An arginine in one of the target's helices gathers side chains from CDR1, CDR3 and the framework of the starting nanobody. The target is a TipAS antibiotic-recognition domain-containing protein from unclassified Candidatus Epulonipiscium.

Target sequence: MSGYKAFNKMKSKILKQNEETFGSELRQKYGNDIVDNSNKKFEAMNENEYERMENLLQDINNSLKEGFMAKDPAGSSAQKACELHKDLLVMTWPENTYSKQSQLALVEGFLQDERFIAYYDKIAEGCTKFFVEAMRVYCK

Starting nanobody: QVQLQESGGGLVQAGGSLRLSCAASGSIGFFLMLTWYRQAPGKQREWVATMFMDGDIAYASSVEGRFTLSRDNAKNTVYLQMNSLKPEDTAVYYCNLLMGFVDYWGQGTQVTVSS

Computed backbone of the complex, before any changes:
């Protein structure tokens, strides 16, 4: 079995076992559409697509840092971080499901998730809240 | 079968140490975040520590300085070294992997710290 074939078989097994074990909790936390679509996107994603996702995440963080240092959630750097984040969601969510309303809901949810607070506040203390503020401007 | 498997739990005296392992049957190089949570009886699940995709690590304030995350790429395993353990650290410890904005959970390993 080729490495690509073995890799995809493993991903399918992980998705099935995770759905059986945690499916209802994940669907309550994220909603059915996001869970179903994330499972489909994960199953389809190759190594090049993962690299693109990593680069996009880094670009978001760099723009967010610049915006935070300028202390301007409406400024060009902060708004660019929000636009890059939209690009991430469009890349990873199904066609025609992206909306500014869903993007804002996701980012506001980061304030309730210690992993994302730790992730963005590692850029600078308070950066998670700053990102939410910037996203509220972006999604007006 | 669960893709993530925790091990290394057990009974230890206060002040002691344990090392928990989280082994994945597949590649963990595609995760956005790898996290340890813990849950004591009757309590909500508590965040302990997260390793991010770039290798940076964040700890909950209750464990910072006592717990250390590390990764062994050759074994595809992440470790939680727990030092200076306290009775308050008693819990089931869960490994969690965030991939594509969906959480994947292990089955948990019991840690019991006696006074």
């Amino acid at each position: 079995m080729s490495g690509y074939k073995a890799f995809n078989k493993m991903k399918s097994k992980i998705l099935k076992q995770n759905e059986e074990t945690f499916g209802s909790e994940l669907r309550q936390k994220y909603g059915n559409d996001i869970v179903d679509n994330s499972n489909k996107k994960f199953e389809a994603m190759n190594e090049n697509e993962y690299e693109r996702m990593e680069n996009l995440l880094q670009d978001i963080n760099n723009s967010l840092k610049e915006g935070f240092m300028a202390k301007d959630p409406a400024g060009s750097s902060a708004q660019k971080a929000c636009e890059l984040h939209k690009d991430l969601l469009v890349m990873t969510w199904p066609e025609n499901t992206y909306s500014k309303q869903s993007q804002l809901a996701l980012v506001e949810g980061f304030l309730q998730d210690e992993r994302f607070i730790a992730y963005y506040d590692k850029i600078a203390e308070g950066c998670t809240k700053f990102f939410v503020e910037a996203m509220r401007v972006y999604c007006k | 079968q669960v893709q993530l498997q925790e091990s290394g739990g057990g009974l230890v005296q206060a002040g002691g140490s344990l090392r928990l392992s989280c082994a994945a049957s597949g590649s963990i190089g595609f995760f956005l975040m790898l996290t340890w949570y813990r849950q004591a009886p009757g309590k909500q699940r508590e965040w302990v520590a997260t390793m991010f995709m770039d290798g940076d690590i964040a700890y909950a304030s209750s464990v910072e300085g006592r717990f250390t995350l590390s990764r062994d790429n050759a074994k595809n395993t992440v470790y939680l070294q727990m030092n200076s353990l306290k009775p308050e650290d008693t819990a089931v410890y869960y490994c969690n992997l965030l991939m594509g904005f969906v959480d994947y959970w292990g089955q948990g390993t019991q840690v019991t710290v006696s006074s």

Every structure and binding outcome here is computed, not measured. Numbering is sequential along each chain, not by an antibody scheme. Each design mutates the best binder so far, called the reference.

## Design 1

Judged against the starting nanobody, Ser27→Asp with Asp54→Leu confers improved predicted binding. In CDR2, Asp54 has no stable partner, whereas leucine grazes target Glu54, Leu57, Gln58, Asn61 and Tyr119. Removing a negative charge near that glutamate may help, although CDR1 position 27 also changes, losing faint contact with target Met10. Both mutations are carried forward.

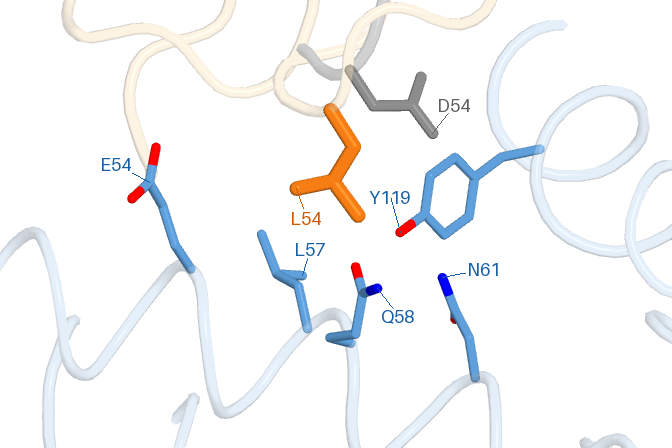
Asp54→Leu (old side chain gray, new orange) beside target Glu54, Leu57 and Tyr119 (blue). The close-ups each come from a single predicted structure, whose polar contacts are dashed; the discussion ignores those that don't recur across predictions.

## Design 2

The predicted effect of Leu54→Tyr with Leu98→Ile is greatly reduced target engagement. The tyrosine hydrogen-bonds to the backbone of target Glu54, while CDR3 position 98 trades target Phe116 for Arg115. A β-branched side chain may reach the aromatic ring poorly, but neither mutation is tested alone. The reference stands.

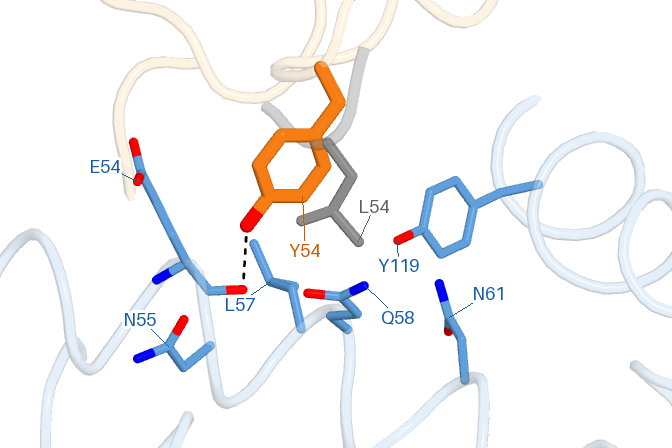
Leu54→Tyr with target Glu54, Leu57 and Gln58.

## Design 3

Together, Phe30→Leu and Ile57→Val are roughly neutral for predicted affinity. CDR1 position 30 keeps target Tyr50 but gives up Phe7, Phe42 and Met53, suggesting that the ring's wider contacts add little. CDR2 position 57 still bonds to target Lys122 through its backbone. Neither mutation is kept.

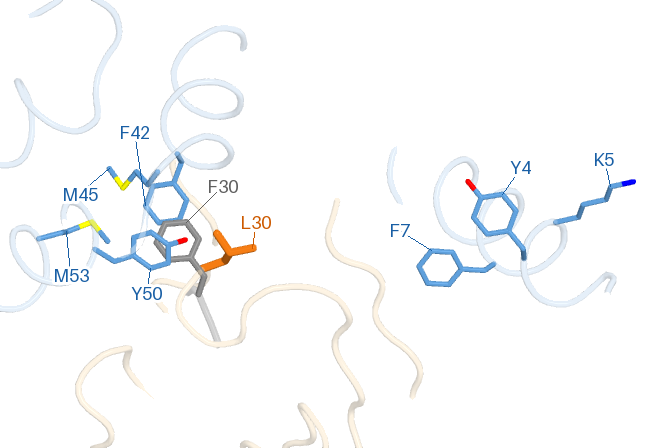
Phe30→Leu among target Phe7, Phe42, Tyr50 and Met53.

## Design 4

Bearing Asp27→Phe and Phe52→Met, the nanobody is predicted to bind less strongly. The new Phe27 lies against target Met10 and Ile14 in a shifted pose, while CDR2 position 52 keeps target Tyr119 but loses Ala118. Losing the ring at 52 may outweigh the added hydrophobic contact. Both mutations are dropped.

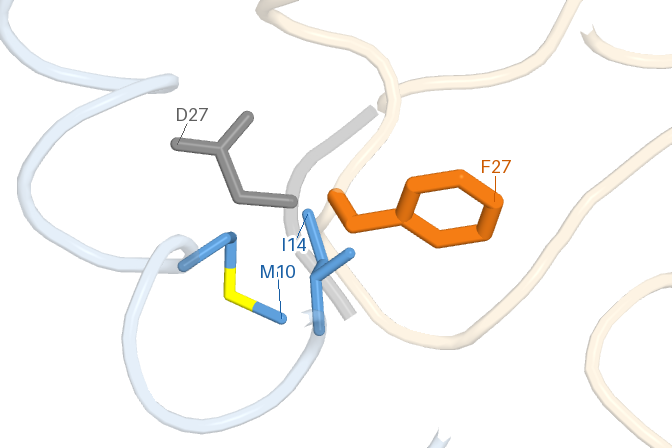
Asp27→Phe near target Met10 and Ile14, with the old binder laid onto the new pose.

## Design 5

Against the reference, Gly29→Ser with Phe30→Arg improves computed binding. Arg30 still rests on target Tyr50 and adds a hydrogen bond to the Met45 backbone, so its long stem and polar tip appear to suit this patch. Ser29 brushes target Tyr50, and as the pose shifts, binder Leu32, Leu54 and Met99 settle against target Phe42, Leu57 and Glu43, respectively. The gain belongs to the pair, and both enter the reference.

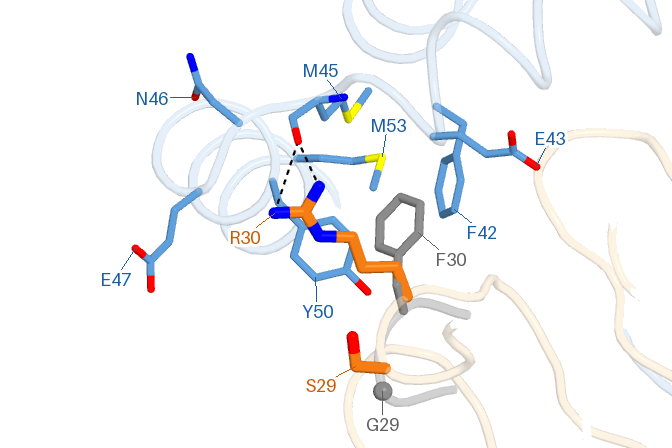
Phe30→Arg and Gly29→Ser with target Met45, Glu47 and Tyr50.

## Design 6

With Leu32→Ser and Asp56→Asn, modelled engagement falls sharply. In CDR1, serine only skims target Phe42, where leucine makes hydrophobic contact. In CDR2, the uncharged asparagine leaves target Lys122 for a glancing contact with Tyr119. Either loss could be responsible, and the reference is unchanged.

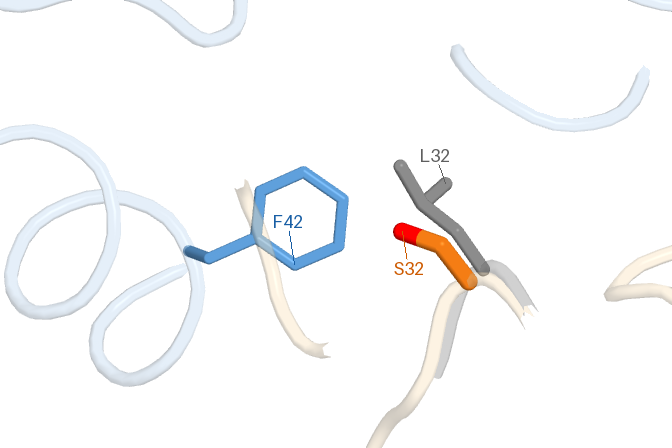
Leu32→Ser beside target Phe42.

## Design 7

The CDR3 mutations Val102→Tyr and Asp103→Thr reduce predicted affinity. Tyrosine makes fuller contact than valine, meeting target Arg27, Val35 and Asn39. Position 103, however, exchanges its salt bridge with target Arg115 for a hydrogen bond to Glu19, which plausibly costs more than the tyrosine adds. Neither is retained.

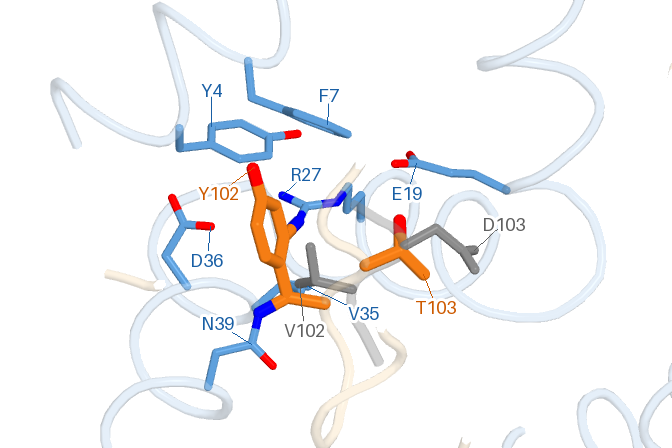
Val102→Tyr and Asp103→Thr with target Glu19, Arg27, Val35 and Asn39.

## Design 8

Carrying Thr50→Ser and Asn96→Tyr, the nanobody is expected to bind more weakly. CDR2 position 50 stays at the fringe of target Arg115. CDR3 position 96 loses its hydrogen bond to that arginine and bonds to target Glu25 instead. The pose moves and contacts with target Phe116, Ala118 and Lys122 are lost, perhaps because tyrosine is too bulky here. The reference stays.

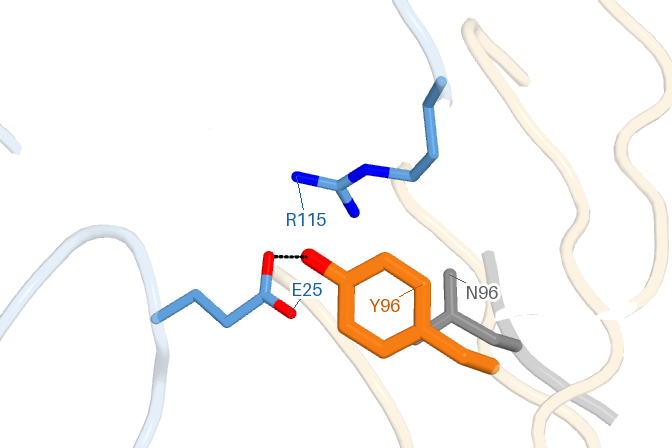
Asn96→Tyr with target Glu25 and Arg115.

## Design 9

Relative to the reference, Arg30→Lys with Asp103→Thr confers diminished predicted binding. Lysine keeps target Tyr50 but bonds to the backbone of Glu43 instead of Met45. Threonine again forfeits the salt bridge with target Arg115. A second decline involving Asp103→Thr implicates that bridge without isolating it. Both mutations are discarded.

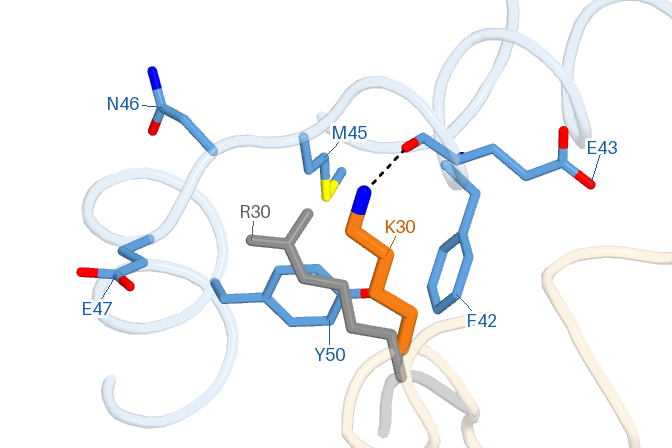
Arg30→Lys near target Glu43, Met45 and Tyr50.

## Design 10

The computed effect of Phe52→Tyr with Gly100→Ser is improved engagement. Tyr52 keeps target Tyr119 and now lies against Arg115, hydrogen-bonding to its backbone. In CDR3, where glycine makes only slight contact, Ser100 hydrogen-bonds to target Asn39, Thr92 and Trp93, partly through its own backbone, and rests against Phe42. Each added hydroxyl appears to find a polar partner with little extra bulk, though their contributions cannot be separated. Both are carried forward.

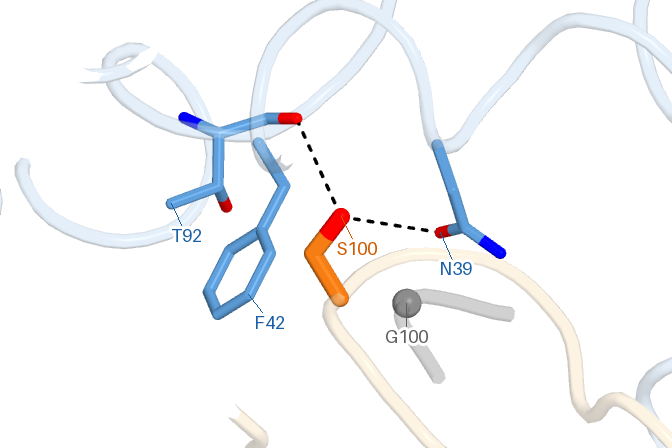
Gly100→Ser among target Asn39, Phe42 and Thr92.

## Design 11

Leu32→Pro and Thr50→Tyr greatly reduce predicted affinity. In the reference, Leu32 now sits against target Leu57, and Thr50 just reaches target Arg115. The variant cannot be placed reliably, so contacts cannot explain the result. Proline may distort CDR1, or tyrosine may crowd the arginine. Neither is kept.

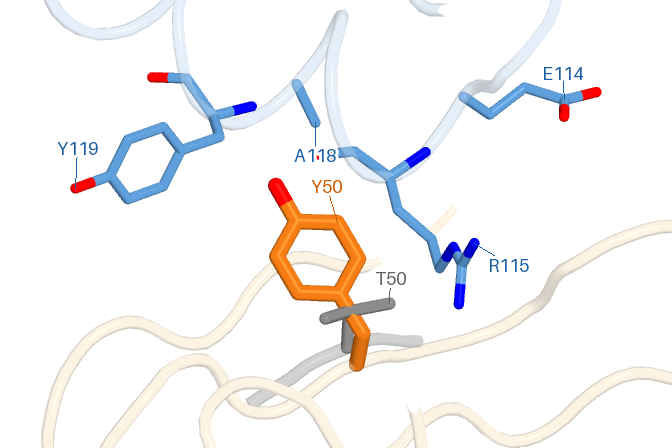
Thr50→Tyr laid onto the earlier design's pose, with target Glu114, Arg115, Ala118 and Tyr119.

## Design 12

Bearing Leu54→Ser and Tyr104→Phe, the nanobody is predicted to bind less tightly. Serine gives up leucine's packing against target Glu54, Leu57 and Gln58. In CDR3, phenylalanine stays on target Asn39 but lacks the hydroxyl to bond with Glu43. Either loss may matter, and the reference holds.

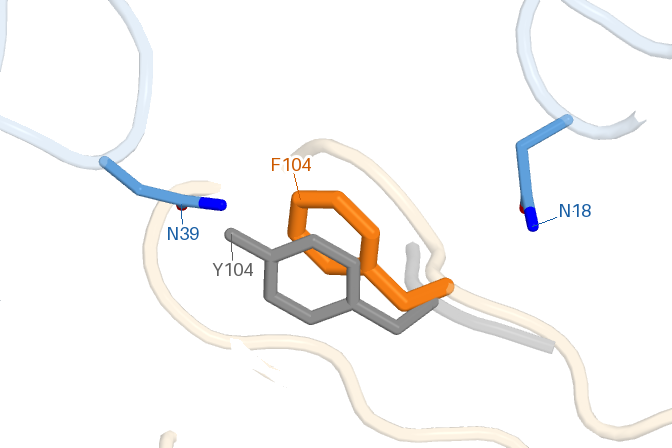
Tyr104→Phe near target Asn18 and Asn39, with the old binder laid onto the new pose.

## Design 13

Judged against the reference, Tyr52→Lys with Phe101→Trp confers much poorer modelled binding. Lysine retains target Tyr119 but loses Arg115. In CDR3, tryptophan reaches target Leu88, Leu89, Leu106 and Phe116, leaving Tyr30, Ser38, Asn39, Pro94 and Thr97. Binder Met99 and Ser100 also lose contacts with target Asn39, suggesting that the larger ring displaces the loop. Both mutations are dropped.

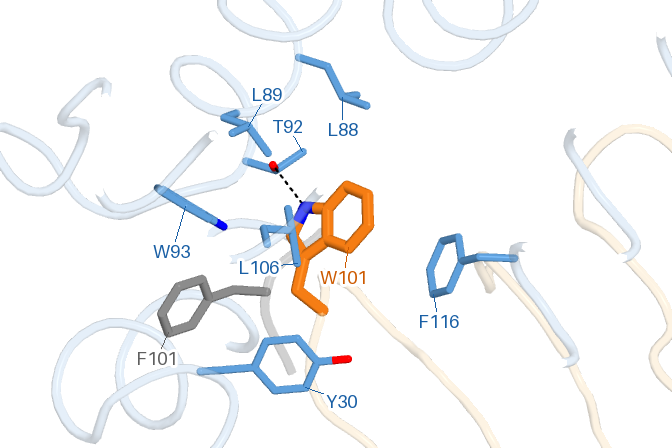
Phe101→Trp among target Leu88, Leu89, Trp93 and Phe116.

## Design 14

Predicted engagement drops steeply with Tyr52→Ser and Leu98→Val. Serine still touches target Tyr119 but no longer holds Arg115, so a hydroxyl without the ring's reach seems insufficient. Valine, like isoleucine earlier, loses target Phe116 and may share the blame. The reference is unchanged.

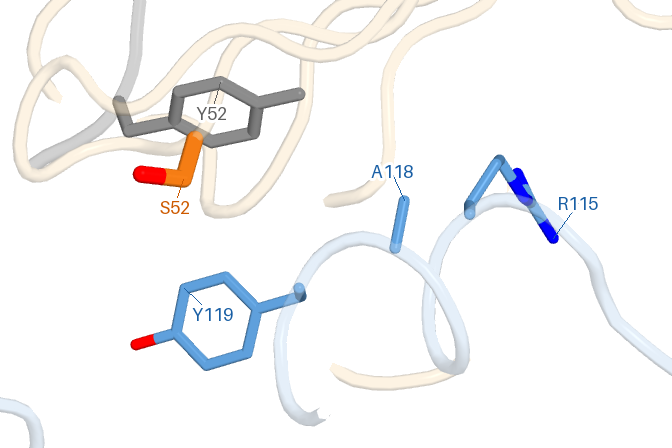
Tyr52→Ser beside target Arg115, Ala118 and Tyr119.

## Design 15

The CDR1 mutations Arg30→Glu and Phe31→Leu strongly reduce computed affinity. In the reference, Arg30 contacts target Phe42, Met45 and Tyr50 and forms a salt bridge with Glu47. Glutamate, possibly repelled by that acid, lies against target Ser2 in a shifted pose. Position 31 also loses its backbone hydrogen bond to target Tyr50. Neither mutation is kept.

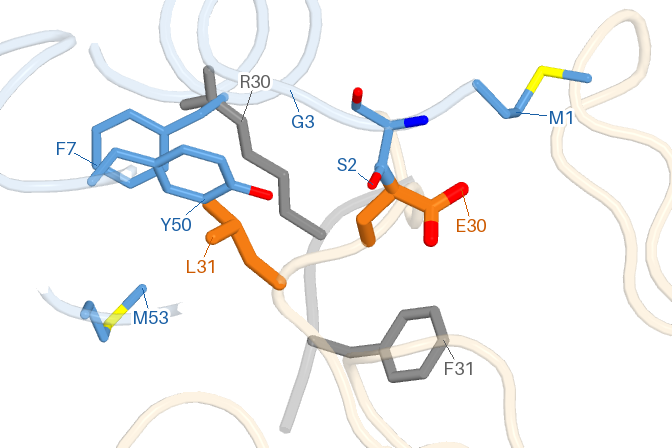
Arg30→Glu and Phe31→Leu near target Ser2, Phe7 and Tyr50, with the old binder laid onto the new pose.

## What the predictions favor

Design 10 is the best overall, with a confidently modelled interface and far better predicted binding than the start. It carries Ser27→Asp, Gly29→Ser, Phe30→Arg, Phe52→Tyr, Asp54→Leu and Gly100→Ser.

Final nanobody: QVQLQESGGGLVQAGGSLRLSCAASGDISRFLMLTWYRQAPGKQREWVATMYMLGDIAYASSVEGRFTLSRDNAKNTVYLQMNSLKPEDTAVYYCNLLMSFVDYWGQGTQVTVSS

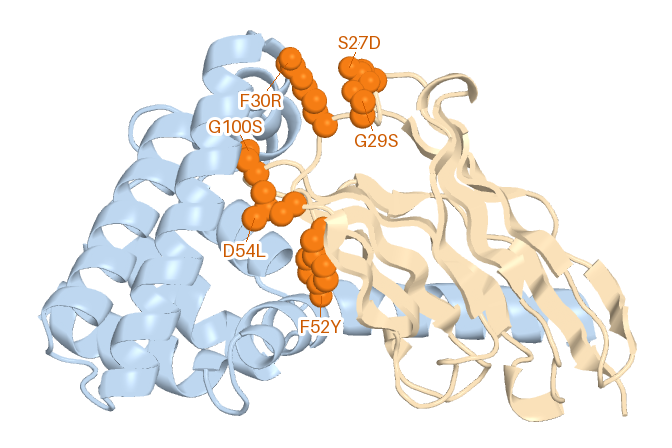
The final complex, with the target pale blue, the binder pale orange and mutated side chains as orange spheres.

Because mutations come in pairs, individual preferences are inferred. The predictions favor a binder that surrounds target Arg115 with an acid at 103, hydrogen-bonding side chains at 37 and 96, and tyrosine at 52. They favor leucines at 32 and 54 against target Leu57, and at 98 against target Phe116. Binder Arg30 and Asp56 complement the charges of target Glu47 and Lys122. Around target Asn39, the preferred CDR3 has a small hydroxyl side chain at 100, phenylalanine at 101 and tyrosine at 104.

The predictions disfavor an acid at binder position 30, loss of charge at 103, loss of the ring at 52, β-branching at 98, proline at 32, serine at 32 or 54, and extra bulk at 50, 96 or 101. New contacts elsewhere do not appear to repay those lost at target Arg115 and Phe116.